Researcher: How does this antibody Fv sit on its target, the uncharacterized Streptomyces coelicolor protein SCO4036?

Target: MIRHLVLFKLNDGVGRDEPRVLAGVEAFRALGGQIEDLRFWECAWNISDRPIAYDFAINSAVDDADALKRYLEHPAHQAGVALWREFATWVIADYEF

Starting design: VH: QVQLQQSGPRLVRPSQTLSLTCAISGDSITTRLRFWNWIRQSPSRGLEWLGYTGYSKIWYNDYAVSVKSRITVNPDTSRNQFTLQLNSVTPEDTALYYCARLTRHLYFDYWGQGTLVTVSS VL: QSALTQPASVSGSPGQSITISCTGTSSNVGLLNFVSWYQQHPDKAPKVLLYYVNKRPSGVSSRFSGSKSGNTASLTISGLQAEDQADYHCSSLALKEVIVFGGGTKLTVL

This is the structural model for those sequences.
């Protein structure tokens, strides 16, 4: 299986409660029910008060590389990415387990 | 029960500032995950979102691109109300103006009664 | 021009089903699942019927349903009743704007 991790950092001046951020969070929370290839789906706000902490995390899992590609290209995933690009940056890690 | 009560002048001359007030009862303007909006309606353009104010630790605002250079939406916590100011009005700003509350689910659940504003000399 | 395109009018008879379309772009209706529908009777403020394309707030009749395909969202009213005669407005979140509306549709119940 492949684990796909994403860590988002909100741009300066962006608050978690803004309407655009609420929309971005809802788009990703809904993904778990919209994409068949997802074997595991979790997303949540960071709770750590540390300088190195990011703000929002996705933890997901798919069966293989073909499933990962279908997930990344899925219209619902692309919608979530388009929302988050307006107010955040992110880093990823993909690994086998 | 939440109610939004509008007030303000119904006639404004071209080049002047349109000012409207929306008073809130049954909720607080500082309630988290609630956003206080102005929307207008005209026969030619239908409903048009104008802008909002909302509170979460700080005040947030955003405005429609079409009016962004002329609009301000201001909260007044002491009176539990918010205002629309639209500068440099023209006859094209003639419309029925509504205030409305946007929920955390991004739909408008409570609306004011509407104020028909005419911009004319 | 409204950001979202709706038919100016539709009509139906009591007991029938009717559908009202709302066509946007790939930057709003096509991209996002944040379509809402509002009913507006004469001289009254709009009232929400649906949000998130197809979710009904508490107190809204199950006769109202919603769907989306491509850049077009649809409101379906089943079991049409005289009191359904009203204007209907769609809205969507937009990628660069907060919220955009359709031009509205007048429903006549014959």
């Amino acid at each position: 299986m492949i684990r796909h991790l994403v860590l988002f950092k909100l741009n300066d001046g962006v608050g978690r409660d803004e309407p655009r951020v609420l929309a971005g969070v809802e788009a990703f929370r809904a993904l778990g029910g919209q994409i068949e290839d997802l074997r595991f789906w979790e997303c949540a706000w960071n709770i750590s008060d540390r300088p190195i902490a990011y703000d929002f995390a996705i933890n997901s899992a798919v069966d293989d590389a073909d499933a990962l590609k279908r997930y990344l290209e899925h219209p619902a995933h692309q919608a979530g990415v388009a929302l988050w690009r307006e107010f955040a940056t992110w880093v990823i890690a993909d690994y086998e387990f | 029960q939440v109610q939004l009560q509008q007030s303000g002048p119904r006639l404004v001359r071209p080049s002047q500032t349109l000012s409207l007030t929306c008073a809130i009862s049954g909720d607080s303007i500082t309630t988290r995950l609630r956003f206080w909006n102005w929307i207008r309606q005209s026969p030619s353009r239908g409903l048009e979102w104008l802008g909002y104010t909302g509170y979460s630790k700080i005040w947030y605002n955003d405005y429609a691109v079409s009016v962004k250079s002329r609009i301000t939406v201001n909260p007044d916590t002491s009176r539990n109300q918010f205002t629309l100011q639209l500068n440099s009005v023209t006859p094209e700003d003639t419309a029925l103006y509504y205030c409305a509350r946007l929920t955390r689910h991004l739909y408008f659940d409570y609306w004011g009664q509407g104020t028909l504003v005419t911009v004319s000399s | 021009q409204s950001a979202l395109t709706q038919p100016a009018s539709v009509s139906g008879s009591p007991g029938q089903s009717i559908t009202i379309s709302c066509t946007g772009t790939s930057s709003n209706v096509g991209l996002l699942n944040f379509v809402s529908w509002y009913q507006q009777h004469p001289d009254k403020a709009p009232k929400v019927l649906l949000y998130y394309v197809n979710k009904r707030p508490s107190g809204v009749s199950s006769r109202f349903s919603g769907s989306k395909s491509g850049n077009t969202a649809s409101l379906t009213i089943s079991g049409l009743q005289a009191e359904d005669q009203a204007d209907y407005h769609c809205s969507s979140l937009a990628l660069k704007e907060v919220i955009v509306f359709g031009g509205g549709t007048k429903l006549t119940v014959l």

Modeller: Every structure and binding effect here is computed, not measured. Numbering is sequential along each chain, and binder residues carry VH or VL.

VH Arg32, Leu33, Ser56 and Tyr60 meet a target loop containing the acidic Asp17 and Glu18. VH Phe35, Tyr52 and Leu106 gather around target Pro19 in the adjoining helix. VL continues along that helix to Glu26 and also covers target Ala79, Ala82 and Leu83, with VL Lys96 forming a salt bridge to target Glu86.

Researcher: What about isoleucine in place of VH Tyr52, which rests on target Pro19, with tryptophan in place of VH Arg104, which grazes target Leu22?

Modeller: That candidate is predicted to bind worse. Isoleucine hardly reaches Pro19, tryptophan adds no real contact, and the Glu86 salt bridge disappears. Losing the ring against proline may contribute, though the substitutions cannot be separated.

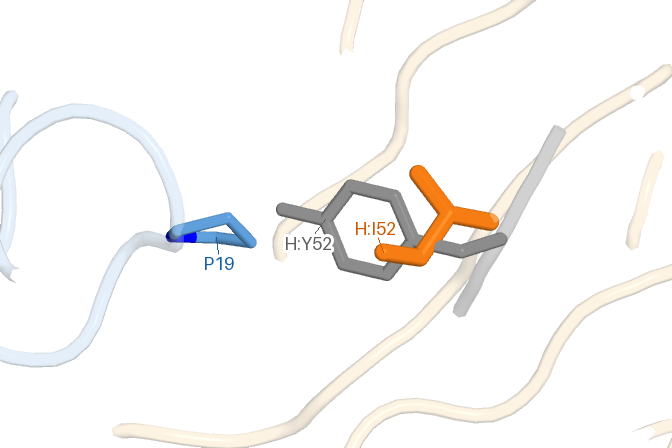
Isoleucine in place of VH Tyr52 beside target Pro19, with the old side chain gray, the new one orange and the target blue. Dashes in these pictures mark polar contacts in a single prediction; the text follows the consensus of the predictions, so the two can differ.

Researcher: Take arginine in place of VH Ser56, valine in place of VH Leu106 and glutamine in place of VL Asn33. What do the originals touch?

Modeller: The serine hydrogen-bonds to target Asp17, the leucine covers target Pro19 and Ala23, and the asparagine brushes target Gln34. This candidate is a far poorer predicted binder. It has no reliable bound arrangement, so new contacts cannot be read. Arginine might crowd the loop, but any of the three could be responsible.

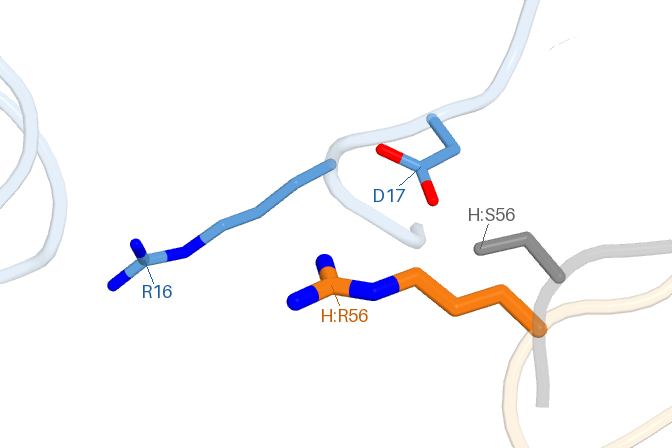
Arginine in place of VH Ser56, with target Arg16 and Asp17.

Researcher: VH Tyr60 lies against target Gly15 and Glu18. How does arginine in its place fare?

Modeller: It is predicted to bind slightly better and becomes the incumbent, the design that further substitutions build on. Arginine hydrogen-bonds to the backbone of target Gly13 and forms a salt bridge with Glu18. A long, positive hydrogen-bond donor plausibly suits this acidic loop.

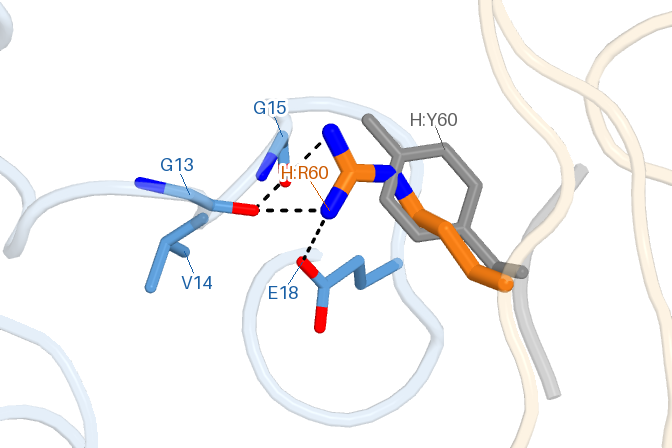
Arginine in place of VH Tyr60, with target Gly13, Val14, Gly15 and Glu18.

Researcher: And tyrosine in place of VH Ser56, the hydrogen-bond partner of target Asp17?

Modeller: That is predicted to be deleterious. Tyrosine still touches Asp17 but makes no hydrogen bond. A small side chain probably fits this close to the loop more easily than a large ring.

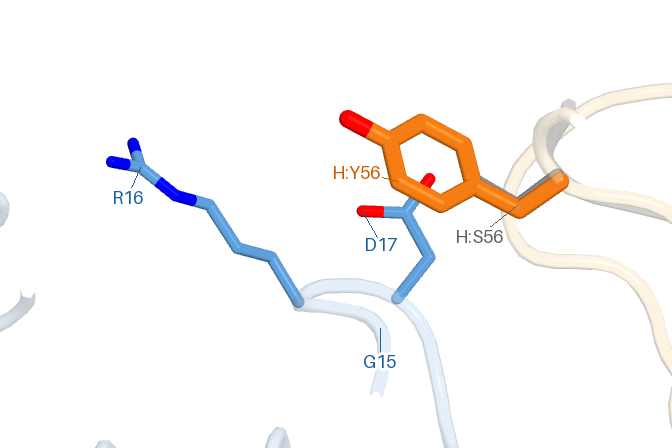
Tyrosine in place of VH Ser56, with target Gly15, Arg16 and Asp17.

Researcher: VH Phe35 contacts target Asp17, Pro19 and Leu22, while VL Phe34 contacts target Ala23 and Glu26. What of tyrosine in place of the first and methionine in place of the second?

Modeller: The pair is predicted to bind far worse. Tyrosine hydrogen-bonds to the Asp17 backbone but leaves Leu22, while methionine keeps the old contacts and adds target Ala27. The Glu86 salt bridge breaks, and VH Arg60 nears the like-charged target Arg20. Changing both rings may disturb how the Fv sits, with neither individually to blame on this evidence.

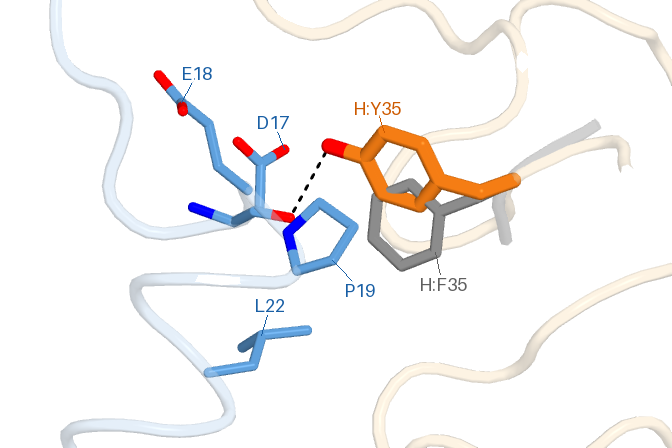
Tyrosine in place of VH Phe35, with target Asp17, Glu18, Pro19 and Leu22.

Researcher: What about tyrosine in place of VH Arg32, which forms a salt bridge with target Asp17?

Modeller: It is a poorer predicted binder than the incumbent. Tyrosine lies against Asp17 without the charge pairing. The cost need not come from that lost pairing, since a bulky, rigid ring may simply sit badly beside the carboxylate.

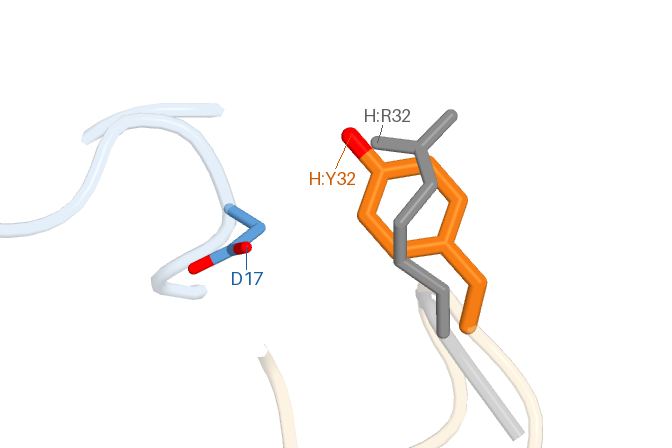
Tyrosine in place of VH Arg32, with target Asp17.

Researcher: Suppose phenylalanine goes in place of VH Tyr52, over target Pro19?

Modeller: The substitution is predicted to be deleterious. The ring still meets Pro19, but VH Arg60 approaches target Arg20, and VL loses some packing against target Ala82 and Leu83. Only a hydroxyl is removed, so it may help position the Fv, although no direct contact explains how.

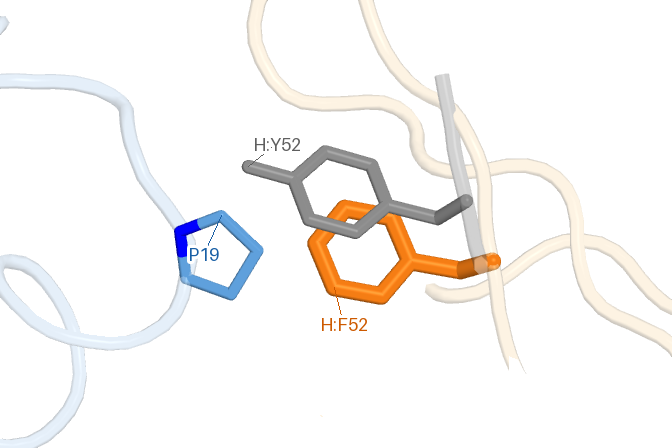
Phenylalanine in place of VH Tyr52, with target Pro19.

Researcher: How about isoleucine in place of VL Asn33, which only skims target Gln34?

Modeller: That is predicted to be neutral, so the incumbent stays. Isoleucine settles against target Glu26, while VH Ser56 loses its contact and hydrogen bond with target Asp17. The gains and losses may cancel.

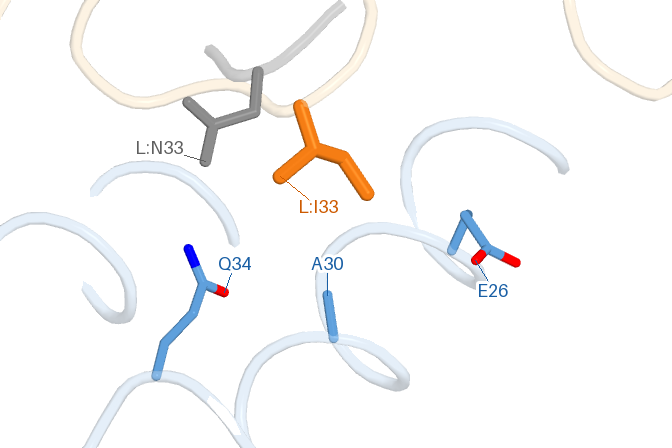
Isoleucine in place of VL Asn33, with target Glu26, Ala30 and Gln34.

Researcher: Consider threonine in place of VH Ile58, glutamate in place of VH Arg104 and alanine in place of VL Pro57. Of the originals, only the arginine reaches the target, faintly, at Leu22.

Modeller: Together they are predicted to bind worse. The new residues add no contact, VH Leu33 leaves Leu22, and VH Ser56 releases target Asp17. Reversing a charge near an acidic surface could be unfavorable, but this candidate does not isolate that.

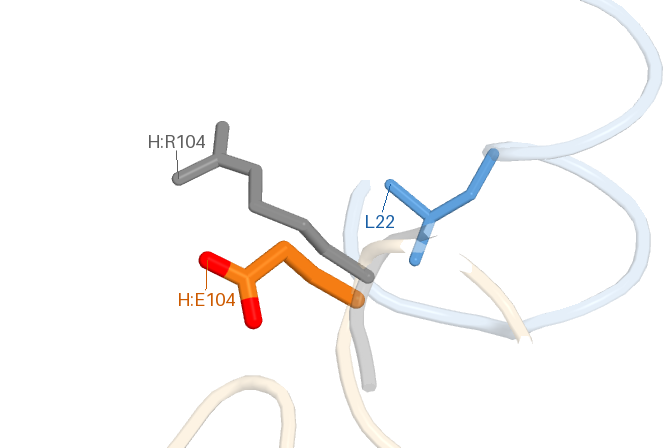
Glutamate in place of VH Arg104, with target Leu22.

Researcher: What happens with serine in place of VH Arg32, paired with target Asp17, and leucine in place of VL Asn33, near target Gln34?

Modeller: Predicted binding is about the same, and neither is kept. Serine makes no lasting contact, and leucine just brushes target Ala27 and Ala30. The Asp17 salt bridge looks dispensable, unless new packing by VL Leu31 and Phe34 against target Leu83 compensates.

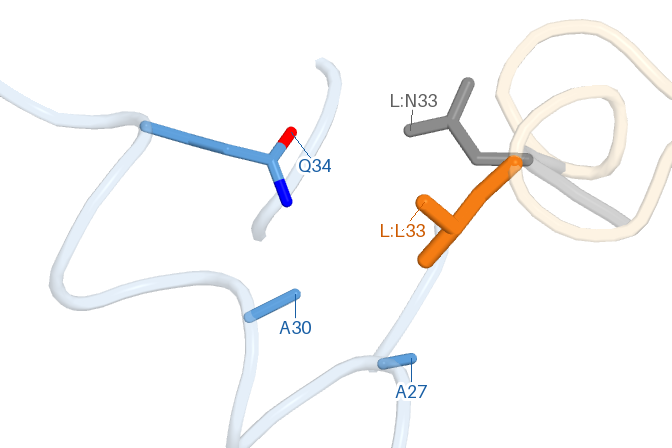
Leucine in place of VL Asn33, with target Ala27, Ala30 and Gln34.

Researcher: Now take glycine in place of VL Leu32, which touches target Leu83, plus threonine in place of VH Ile58 and alanine in place of VL Pro57, both without steady contacts.

Modeller: This is a better predicted binder, and all three enter the incumbent. None of the new residues holds the target, but VL Leu31 and Phe34 now meet Leu83. Glycine may let the loop settle and bring its neighbors in, though the other two substitutions could contribute.

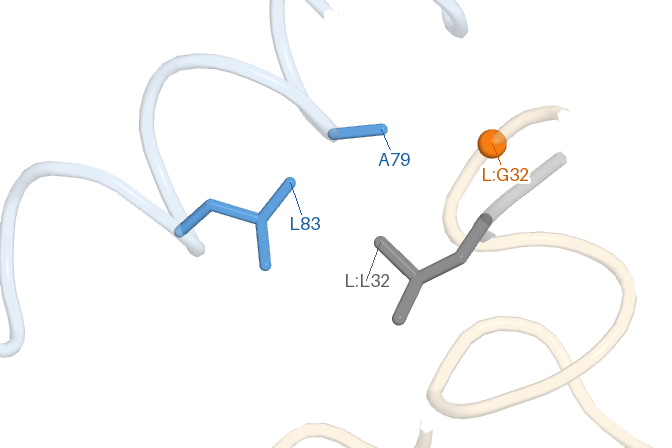
Glycine in place of VL Leu32, with target Ala79 and Leu83.

Researcher: And asparagine in place of VH Arg32, the salt-bridge partner of target Asp17?

Modeller: It is predicted to be neutral, so arginine stays. Asparagine hydrogen-bonds to Asp17, which suggests that a compact polar group serves about as well as a positive charge here.

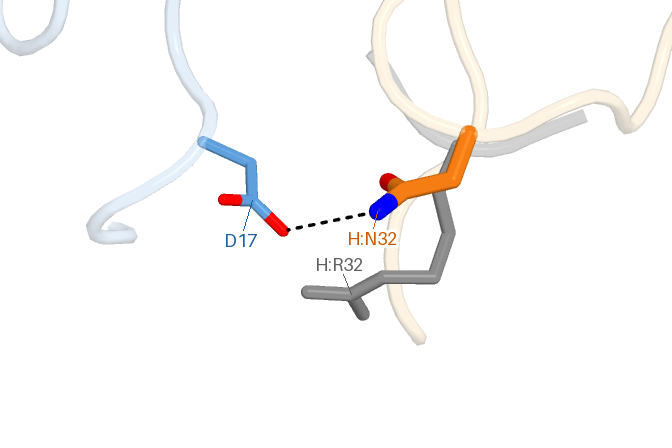
Asparagine in place of VH Arg32, with target Asp17.

Researcher: What about serine in place of VH Gly54 and aspartate in place of VL Ile99? Neither original keeps contact with the target.

Modeller: The pair is predicted to be beneficial and is carried forward. The new residues also stay off the target, yet VL Leu93 now reaches target Ala23, and VL Val98 reaches target Pro19. The effect seems indirect, perhaps through loop shape, and cannot be assigned to either alone.

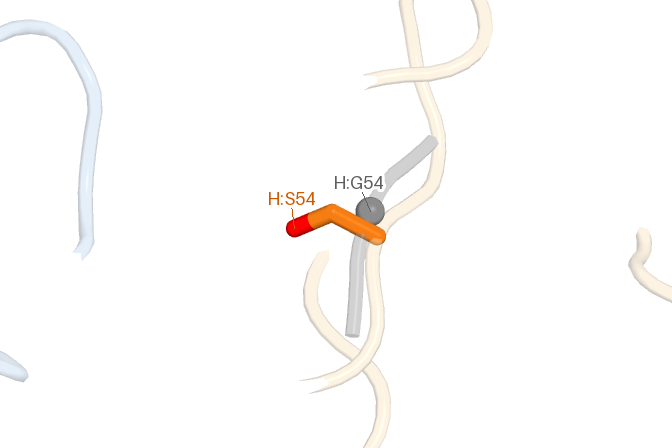
Serine in place of VH Gly54, with no target residue close enough to draw.

Researcher: VH Arg60 engages the backbone of target Gly13 and the charge of target Glu18. How does lysine in its place compare?

Modeller: It is an equivalent predicted binder, leaving the incumbent unchanged. Lysine keeps the Gly13 hydrogen bond but not the Glu18 salt bridge. Reaching the backbone with a positive donor may therefore matter more than that particular pairing.

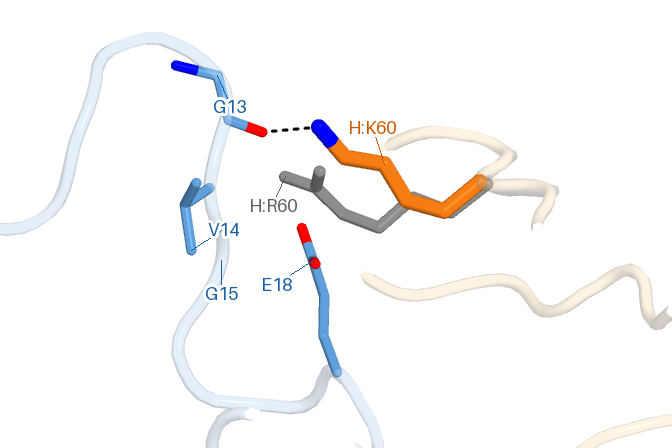
Lysine in place of VH Arg60, with target Gly13, Val14, Gly15 and Glu18.

Researcher: What of valine in place of VL Leu95, which covers target Ala82 and Leu83, with glutamate in place of VH Arg104, at the fringe of target Leu22?

Modeller: That candidate is predicted to bind worse. Valine touches target Glu86 instead of the hydrophobic pair, glutamate remains marginal, and VL Tyr52 leaves target Glu26. Shorter reach and added negative charge are both plausible causes.

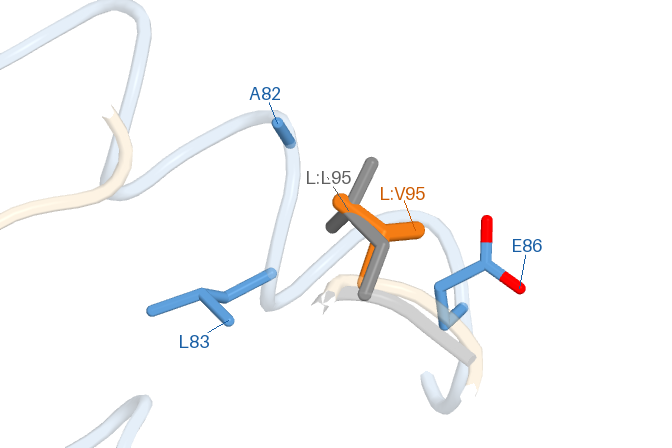
Valine in place of VL Leu95, with target Ala82, Leu83 and Glu86.

Researcher: Which design is best overall?

Modeller: The incumbent carrying VH Ser54, Thr58 and Arg60 with VL Gly32, Ala57 and Asp99. It is predicted to bind far better than the start, and its interface is modelled with confidence.

Final design: VH: QVQLQQSGPRLVRPSQTLSLTCAISGDSITTRLRFWNWIRQSPSRGLEWLGYTSYSKTWRNDYAVSVKSRITVNPDTSRNQFTLQLNSVTPEDTALYYCARLTRHLYFDYWGQGTLVTVSS VL: QSALTQPASVSGSPGQSITISCTGTSSNVGLGNFVSWYQQHPDKAPKVLLYYVNKRASGVSSRFSGSKSGNTASLTISGLQAEDQADYHCSSLALKEVDVFGGGTKLTVL

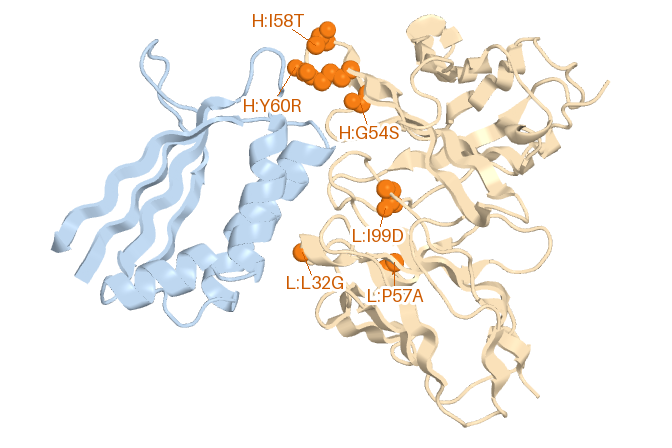
The whole final complex, with the target pale blue, the binder pale orange and side chains that differ from the start as orange spheres.

Researcher: What does this target want from a binder?

Modeller: The predictions favor hydrophobic cover over target Pro19, Leu22 and Ala23, supplied by rings at VH Phe35, VH Tyr52 and VL Phe34, with VH Leu33, Leu102 and Leu106 and VL Leu93 and Val98 around them. At the acidic loop they favor small, polar VH Ser56 and arginine or lysine at VH 60, while VH 32 accepts arginine or a compact polar residue. Around target Leu83 they favor VL Leu31 and Leu95, possibly helped by VL Gly32, with VL Lys96 pairing with target Glu86.

They disfavor bulk at VH 56, tyrosine at VH 32 and removing the hydroxyl of VH Tyr52. Less certainly, because these substitutions appear only in combinations, they also argue against replacing the two central phenylalanines, shortening VH Leu106 or VL Leu95, and putting glutamate or tryptophan in place of VH Arg104.